A tyrosine in a loop of ClpS, the ATP-dependent Clp protease adapter protein of the Rhizobium/Agrobacterium group, marked the site at which an antibody Fv was modelled.

Target sequence: MSDNETNLKPKLKIKPKLERPKLHKVILINDDYTPRDFVTLVLKAVFYMSEETGYRMMMTAHKLGTCVILVCAHDIAETKAKEATDLGKEAGFPLMFTTEPEE

Starting Fv: VH: QVQLVQSGPEVKKPGTSMKISCKASGFTFTKLAIQWVRQARGQRLEWIGWIYAKDGKTNYAQKFQERVTITRDMSTSTAYMELSSLRSEDTAVYYCAAYIPSENDKYYWGQGTLVTVSS VL: DIQMTQSPSSLSASVGDRVTITCRASQSIYSLLNWYQQKPGRAPKLLIYAASRLQSGVPSRFSGSGSGTDFTLTISSLQPEDFATYYCQQYLSGRYTFGQGTKLEIK

Predicted starting complex, target first:
Amino acid sequence: MSDNETNLKPKLKIKPKLERPKLHKVILINDDYTPRDFVTLVLKAVFYMSEETGYRMMMTAHKLGTCVILVCAHDIAETKAKEATDLGKEAGFPLMFTTEPEE
Amino acid sequence: QVQLVQSGPEVKKPGTSMKISCKASGFTFTKLAIQWVRQARGQRLEWIGWIYAKDGKTNYAQKFQERVTITRDMSTSTAYMELSSLRSEDTAVYYCAAYIPSENDKYYWGQGTLVTVSS
Amino acid sequence: DIQMTQSPSSLSASVGDRVTITCRASQSIYSLLNWYQQKPGRAPKLLIYAASRLQSGVPSRFSGSGSGTDFTLTISSLQPEDFATYYCQQYLSGRYTFGQGTKLEIK
Repeated sequence: MSDNETNLKPKLKIKPKLERPKLHKVILINDDYTPRDFVTLVLKAVFYMSEETGYRMMMTAHKLGTCVILVCAHDIAETKAKEATDLGKEAGFPLMFTTEPEE
Repeated sequence: QVQLVQSGPEVKKPGTSMKISCKASGFTFTKLAIQWVRQARGQRLEWIGWIYAKDGKTNYAQKFQERVTITRDMSTSTAYMELSSLRSEDTAVYYCAAYIPSENDKYYWGQGTLVTVSS
Repeated sequence: DIQMTQSPSSLSASVGDRVTITCRASQSIYSLLNWYQQKPGRAPKLLIYAASRLQSGVPSRFSGSGSGTDFTLTISSLQPEDFATYYCQQYLSGRYTFGQGTKLEIK
């Protein structure tokens, strides 16, 4: 991006500014141990997905190794990823959600 | 096809330990979670614990936490369950089982191993 | 741990009968429940997963229903091979627990 910005600065403009905060992906990581229905339940509970959407996202991670669940602000992405991962940990499963910048 | 083959029956004295094996074949071992379940005659199935083959992490039922150790050997695709300080109530058939989500959530069970603890 | 309570503990029935077996969890397990059939001297066989989904190769006379804490296994018309012990098992927690079993016997 770095924009079409040049050294030209409109006289009356407040300096160019970065108005788009960097978004982050929340990523479901496939594992071969966590029951598929449990993964779907977490997607419904934490990410408010319908049963059908949760199943589809879970199957995407199953087939491709990962699935992007949500793209949002950094703090929200980290909170959601931790919440979902912690549900798996409390249940004794190795379920993992991670974050990375969207670029 | 996944197969789980367990070691043979054992007769043990109280206070000793037993260790049984579960050899897996027909699937990538690192993708298996091997669990252990036992059943005394006329009693319910009782979950003991499991091991994730990839990293060796375990999860044990509270009842067995102080006496059970579940391990695996990657080179032989084999899981082991050791139960110490045996008592007569530990007499049971012990099963290993594997859950495979990638095969329509199939469960595969070993043939069972009778462990008899008698004084 | 999540406790699973089955009812009845034993049941006598005739070939052709409709049979229901219930299972209650000590807390909501949503629909994360398996039903198993076990014959003497054999390992358990999975019949139903996700409370209501029939495992491949299981006859359609078996069905499951329920969610939350209360679950039912139904056999619509008993066959001779159905006399066995049946167990429910929760998988919301990775520390799995089983019901005490329901022994189904021929009358």

All structures and outcomes described here were computed predictions, untested by experiment. Numbering is sequential along each chain.

That tyrosine, target Y33, lay against heavy-chain A33 and Y52 and hydrogen-bonded to the backbone of heavy-chain T30 and K54. CDR-H3 covered target P35 and R36, while the light chain met the target's helical D37, F38 and L41 and the backbone of its A91. This design served as the first lead.

The predicted binding outcome for light-chain Y91->F and L92->F, relative to the current lead, was a loss. In CDR-L3, Y91 had rested on target P35 and hydrogen-bonded to D37, while L92 met target F38. Removing the hydroxyl may have mattered, but the mutant could not be placed reliably enough to tell.

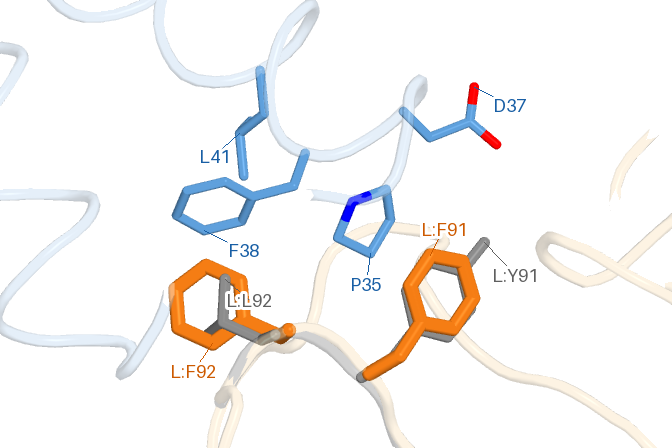
Light-chain Y91->F and L92->F near target P35, D37, F38 and L41, with old side chains gray, new ones orange and target residues blue. Only one of the repeated predictions is pictured each time, with dashes for its possible hydrogen bonds; the discussion ignores those that don't recur across predictions.

The computed effect of light-chain Y49->W and S93->K on binding was strongly negative. Framework Y49 had only grazed target D37, and S93 of CDR-L3 had brushed target A91 and F93. Both replacements were larger, but such faint contacts did not explain the decline, and no dependable complex emerged.

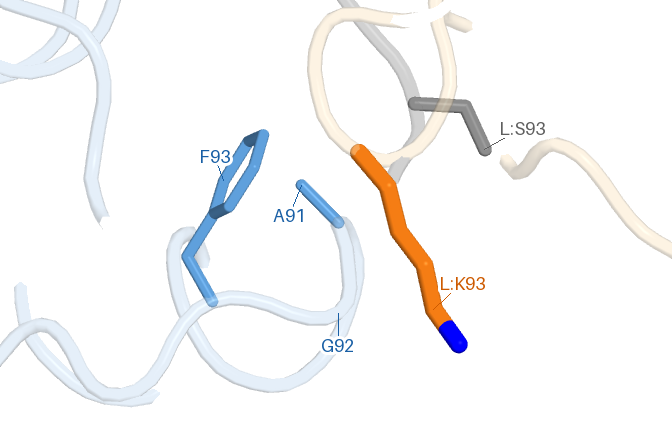
Light-chain S93->K beside target A91, G92 and F93.

Prediction placed heavy-chain L32->K with light-chain G94->D far below the current lead. L32 in CDR-H1 had scarcely reached target Y33, whereas G94 in CDR-L3 shared a backbone hydrogen bond with target A91. Aspartate may have disfavored a conformation open to glycine, although the mutant's placement was uncertain.

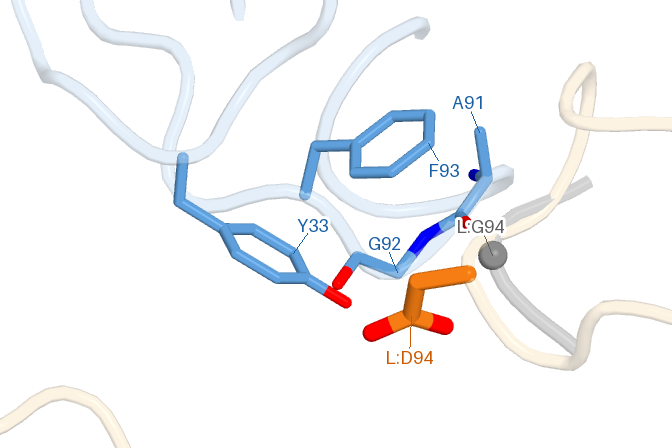
Light-chain G94->D with target Y33, A91, G92 and F93.

When heavy-chain S102->G and light-chain G94->E were introduced into the current lead, predicted binding declined sharply. S102 in CDR-H3 had made only glancing contact with target H62. No clear binding mode was found, but a second acidic replacement of G94 suggested that bulk or charge was unwelcome beside the target backbone.

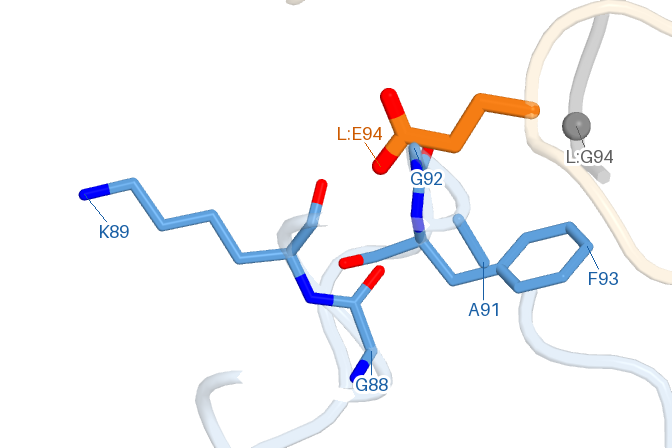
Light-chain G94->E, laid onto the earlier pose, near target K89, A91 and F93.

For light-chain L32->H and Y96->W, the modelled outcome was a large loss against the current lead. L32 in CDR-L1 had nestled against target D37, F38 and L41, while Y96 in CDR-L3 skimmed target P35 and F93. Polar histidine plausibly suited the largely hydrophobic helical patch less well, though the new contacts remained unresolved.

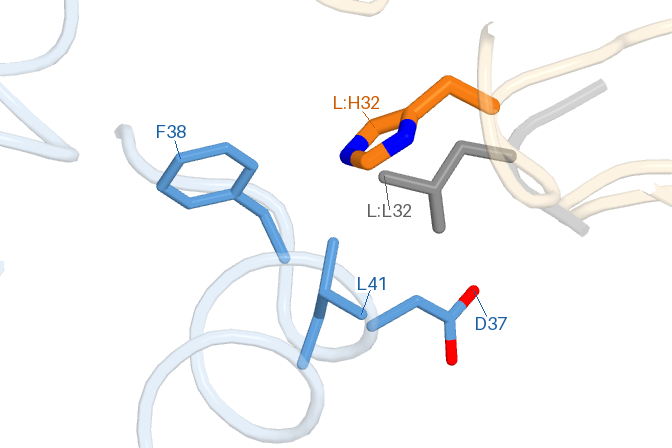
Light-chain L32->H, laid onto the earlier pose, facing target D37, F38 and L41.

Heavy-chain Y99->T with light-chain L32->F had a strongly negative effect on predicted binding. Threonine may have been too short to reach target P35 from CDR-H3 as Y99 had, and phenylalanine too bulky for leucine's place on the target helix. Without a trustworthy model of the complex, both explanations stayed tentative.

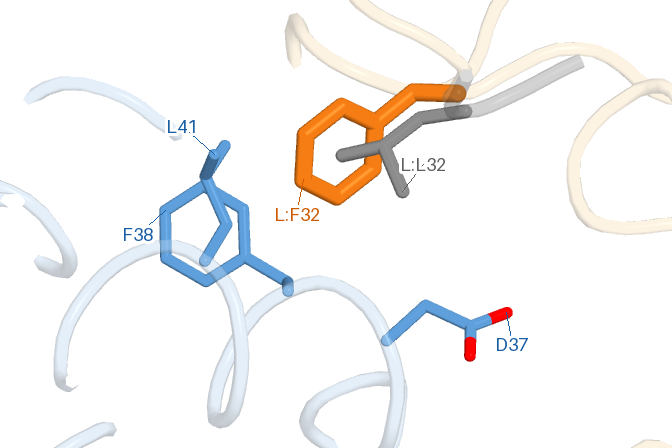
Light-chain L32->F, laid onto the earlier pose, beside target D37, F38 and L41.

The calculation ranked light-chain Y30->F and Y91->S far below the current lead. The first change preserved the CDR-L1 ring that had met target L41, whereas the second removed the ring that had covered target P35 and carried a hydroxyl out to D37. Serine seemed the likelier cause, but the mutant had no well-defined position.

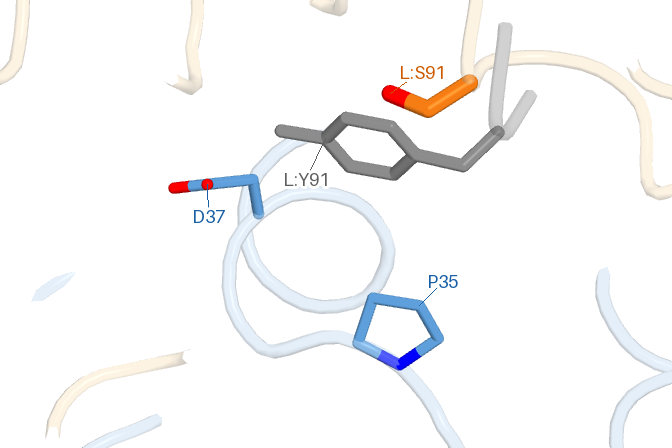
Light-chain Y91->S near target P35 and D37.

When heavy-chain Y99->L and light-chain Y49->P entered the current lead, predicted binding improved greatly, and both changes were carried forward. Leucine kept the contact with target P35, a nonpolar ring suited to an aliphatic partner, and P49 settled against target D37, which tyrosine had only grazed. Heavy-chain P101 gained packing with target Y33 and T34, and heavy-chain W50 moved from target F93 to G92. Better overall seating may have outweighed losing the salt bridge between heavy-chain D105 and target R36 and the contact of light-chain Y30 with target L41. Neither change could be credited alone.

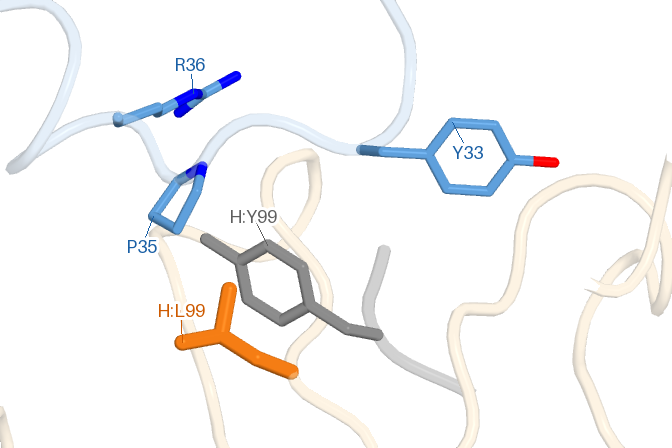
Heavy-chain Y99->L with target Y33, P35 and R36.

The expected outcome for heavy-chain P101->L and light-chain Y96->V, compared with this new lead, was a heavy loss. P101 had lain along target Y33, T34 and P35, its backbone hydrogen-bonded to R36, while Y96 had touched target A91 and bonded to its backbone. The mutant's orientation was unclear, but leucine probably loosened CDR-H3, and valine lacked tyrosine's reach and hydroxyl.

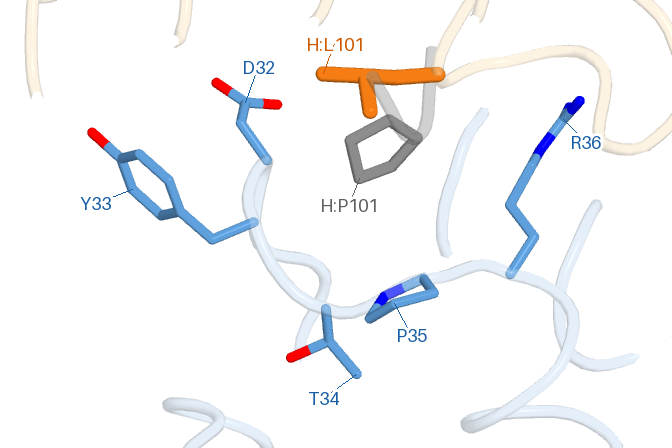
Heavy-chain P101->L along target residues D32 to R36.

The modelled effect of heavy-chain L32->G and light-chain S93->P was strongly negative. L32 had been marginal to target Y33, as had S93 to target E90 and A91, so direct contacts explained little. Glycine's flexibility or proline's rigidity could have reshaped the loops, although no reliable arrangement was obtained.

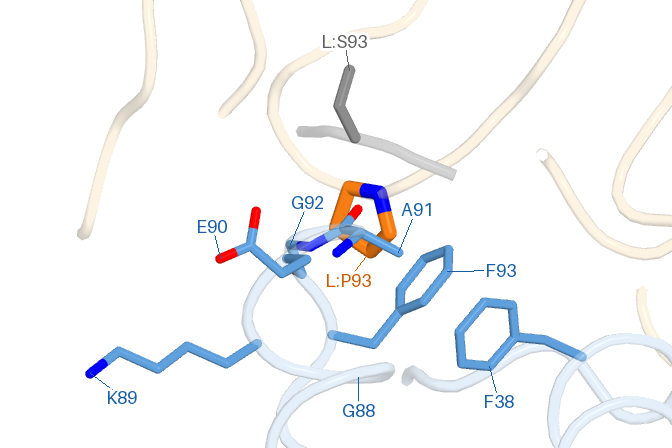
Light-chain S93->P, laid onto the earlier pose, near target F38, E90, A91 and F93.

Heavy-chain L99->Y with light-chain Y96->F was predicted to fall far below the current lead. The restored tyrosine hardly reached target P35, and heavy-chain P101 and D105 also lost their packing there. F96 met target F93 but had no hydroxyl for the backbone of A91. New light-chain contacts with target P35, D37 and L41 apparently did not compensate.

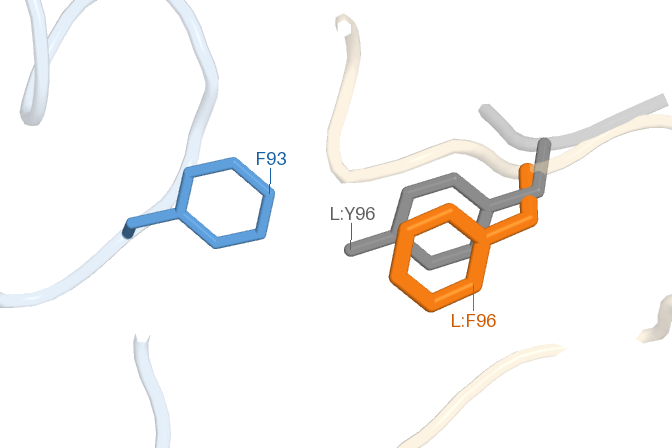
Light-chain Y96->F beside target F93, with the old binder laid onto the new pose.

With heavy-chain D105->G and light-chain S93->N introduced into the current lead, computed binding declined steeply. D105 in CDR-H3 had pressed against target P35 and R36 and hydrogen-bonded to the backbone of R36 and D37, whereas glycine held no consistent contact. N93 gained a backbone bond to target A91 and touched G92, but the Fv shifted, and heavy-chain T30 lost its bond to target Y33. The aspartate had probably been an anchor despite the like charge of target D37.

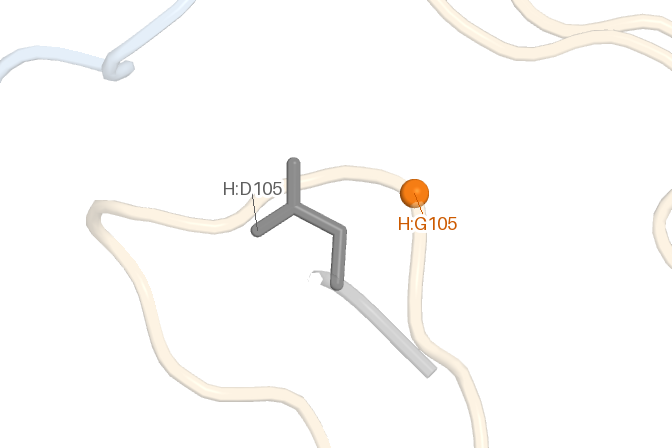
Heavy-chain D105->G, with the old binder laid onto the new pose and no target residue close enough to draw.

The predicted outcome for heavy-chain Y52->R and light-chain Y96->R was a gain over the current lead, and both were retained. R52 in CDR-H2 stayed against target Y33 but gave up tyrosine's contact with P94 and its bond to the G92 backbone. R96 kept a hydrogen bond to the target A91 backbone, and light-chain Y30 regained target L41. Arginine pairs well with both aromatic rings and carbonyls, which may have helped at either position.

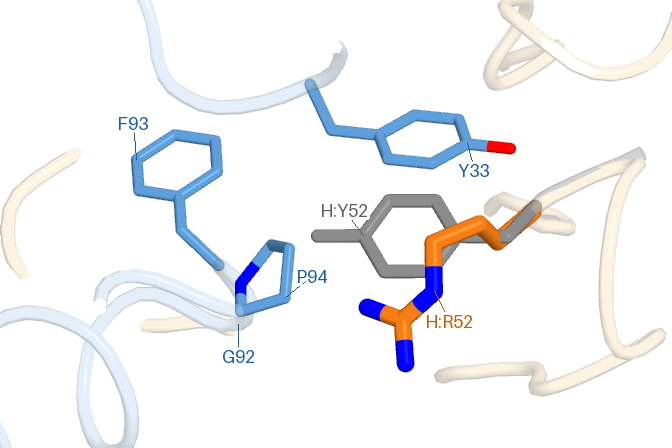
Heavy-chain Y52->R among target Y33, G92, F93 and P94.

The effect of light-chain Y91->F and L92->F, now made in this lead, was positive for predicted binding, and the pair was kept. Y91 had by then come to rest on target F38 without its bond to D37, and F91 reached both F38 and F93. F92 lay against target E90 and formed a backbone bond with A91, residues leucine had only brushed. Light-chain Y30 also reached target L87. The same pair had harmed the starting design, perhaps because the hydroxyl then still had a partner.

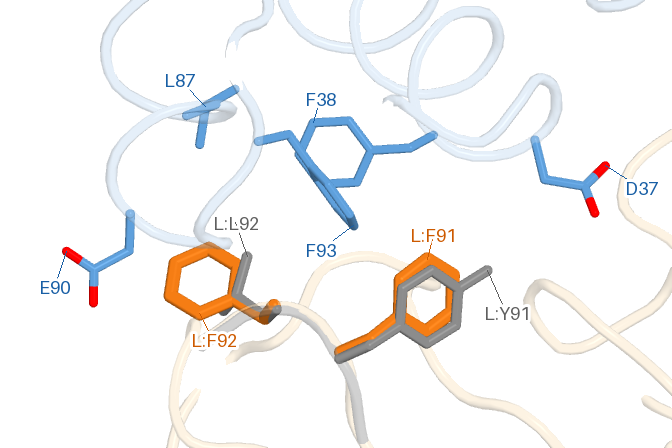
Light-chain Y91->F and L92->F with target D37, F38, L87, E90 and F93.

Modelling placed heavy-chain N104->S with light-chain R53->K below the current lead. S104 in CDR-H3 hydrogen-bonded to target R36, which asparagine had scarcely met, and K53 in CDR-L2 kept the salt bridge to target D37 while adding one to E51. Contact with target L41 passed from light-chain Y30 to S31. These seemingly favorable contacts did not account for the result.

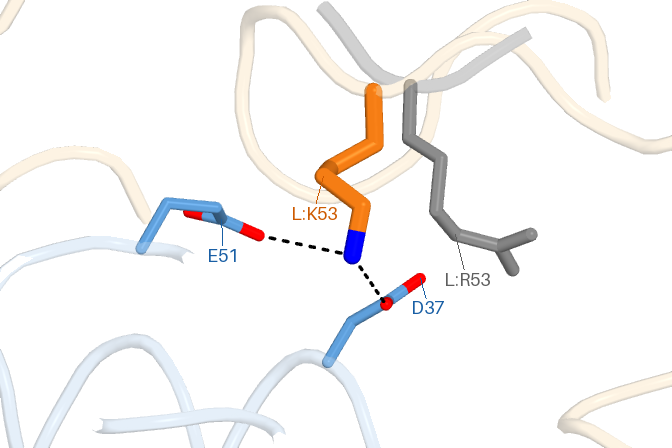
Light-chain R53->K near target D37 and E51.

When light-chain R53->K and R96->Y were made in the current lead, predicted binding declined. The salt bridge to target D37 and the hydrogen bond to the target A91 backbone both survived, leaving no evident cause. The decline of both K53 mutants suggested a preference for arginine there, though that change was never tested alone.

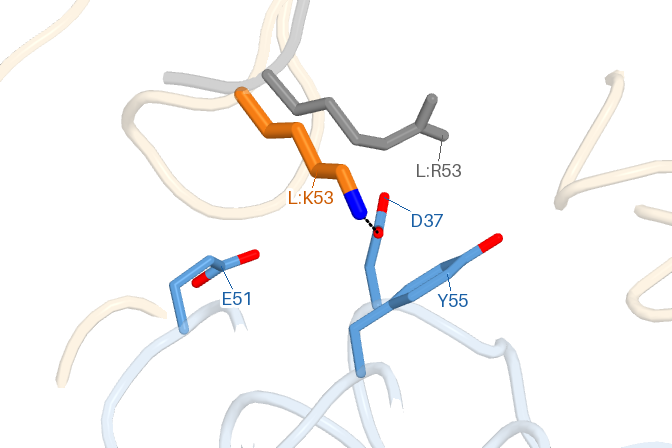
Light-chain R53->K with target D37, E51 and Y55.

The computed outcome for heavy-chain K31->V and light-chain G94->P was a large loss against the current lead. Valine preserved the CDR-H1 contact with target D32. Proline, which lacks an amide hydrogen, lay against target E90 and A91 but lost glycine's backbone bond to E90. Light-chain F92 also let go of both residues, suggesting that CDR-L3 had been disturbed.

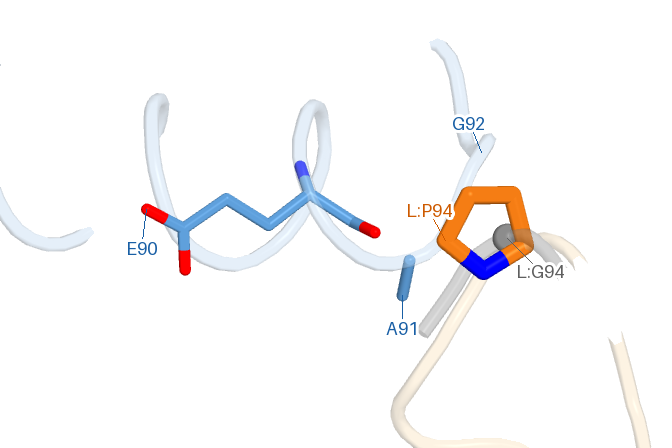
Light-chain G94->P beside target E90, A91 and G92.

The best design overall carried heavy-chain Y52->R and Y99->L with light-chain Y49->P, Y91->F, L92->F and Y96->R. Its predicted binding was far better than that of the start, and its interface was modelled with confidence.

Final Fv: VH: QVQLVQSGPEVKKPGTSMKISCKASGFTFTKLAIQWVRQARGQRLEWIGWIRAKDGKTNYAQKFQERVTITRDMSTSTAYMELSSLRSEDTAVYYCAALIPSENDKYYWGQGTLVTVSS VL: DIQMTQSPSSLSASVGDRVTITCRASQSIYSLLNWYQQKPGRAPKLLIPAASRLQSGVPSRFSGSGSGTDFTLTISSLQPEDFATYYCQQFFSGRRTFGQGTKLEIK

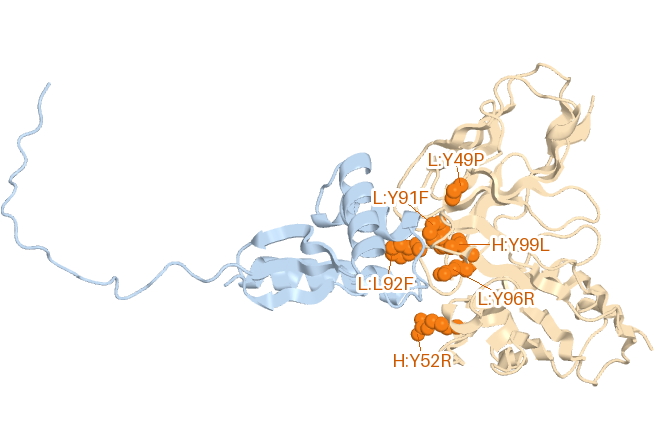
The whole final complex, with the target pale blue, the binder pale orange and side chains that differ from the start shown as orange spheres.

The predictions favored a heavy chain fitted closely to the target stretch from D32 to D37. Heavy-chain A33, R52 and the backbone of T30 and K54 surrounded target Y33. In CDR-H3, aliphatic L99 and rigid P101 covered target P35, while D105 supplied hydrogen bonds to the adjoining target backbone. In the light chain, they favored aromatic Y30 and F91 and aliphatic L32 over the hydrophobic surface around target F38 and L41, with compact P49 and cationic R53 near target D37. CDR-L3 held the backbone of target E90 and A91 through aromatic F92, flexible G94 and the long hydrogen-bond donor R96.

Because changes came in pairs, these preferences remained inferences. The predictions argued against replacing light-chain G94 or heavy-chain P101 and D105, placing a ring at light-chain position 32, or removing the ring at light-chain 91 or the donor at 96. Every mutant altering heavy-chain L32 or light-chain S93 also fared poorly, despite their faint contacts. Preserving hydrogen bonds to the target backbone and close nonpolar packing generally appeared more useful than adding a salt bridge.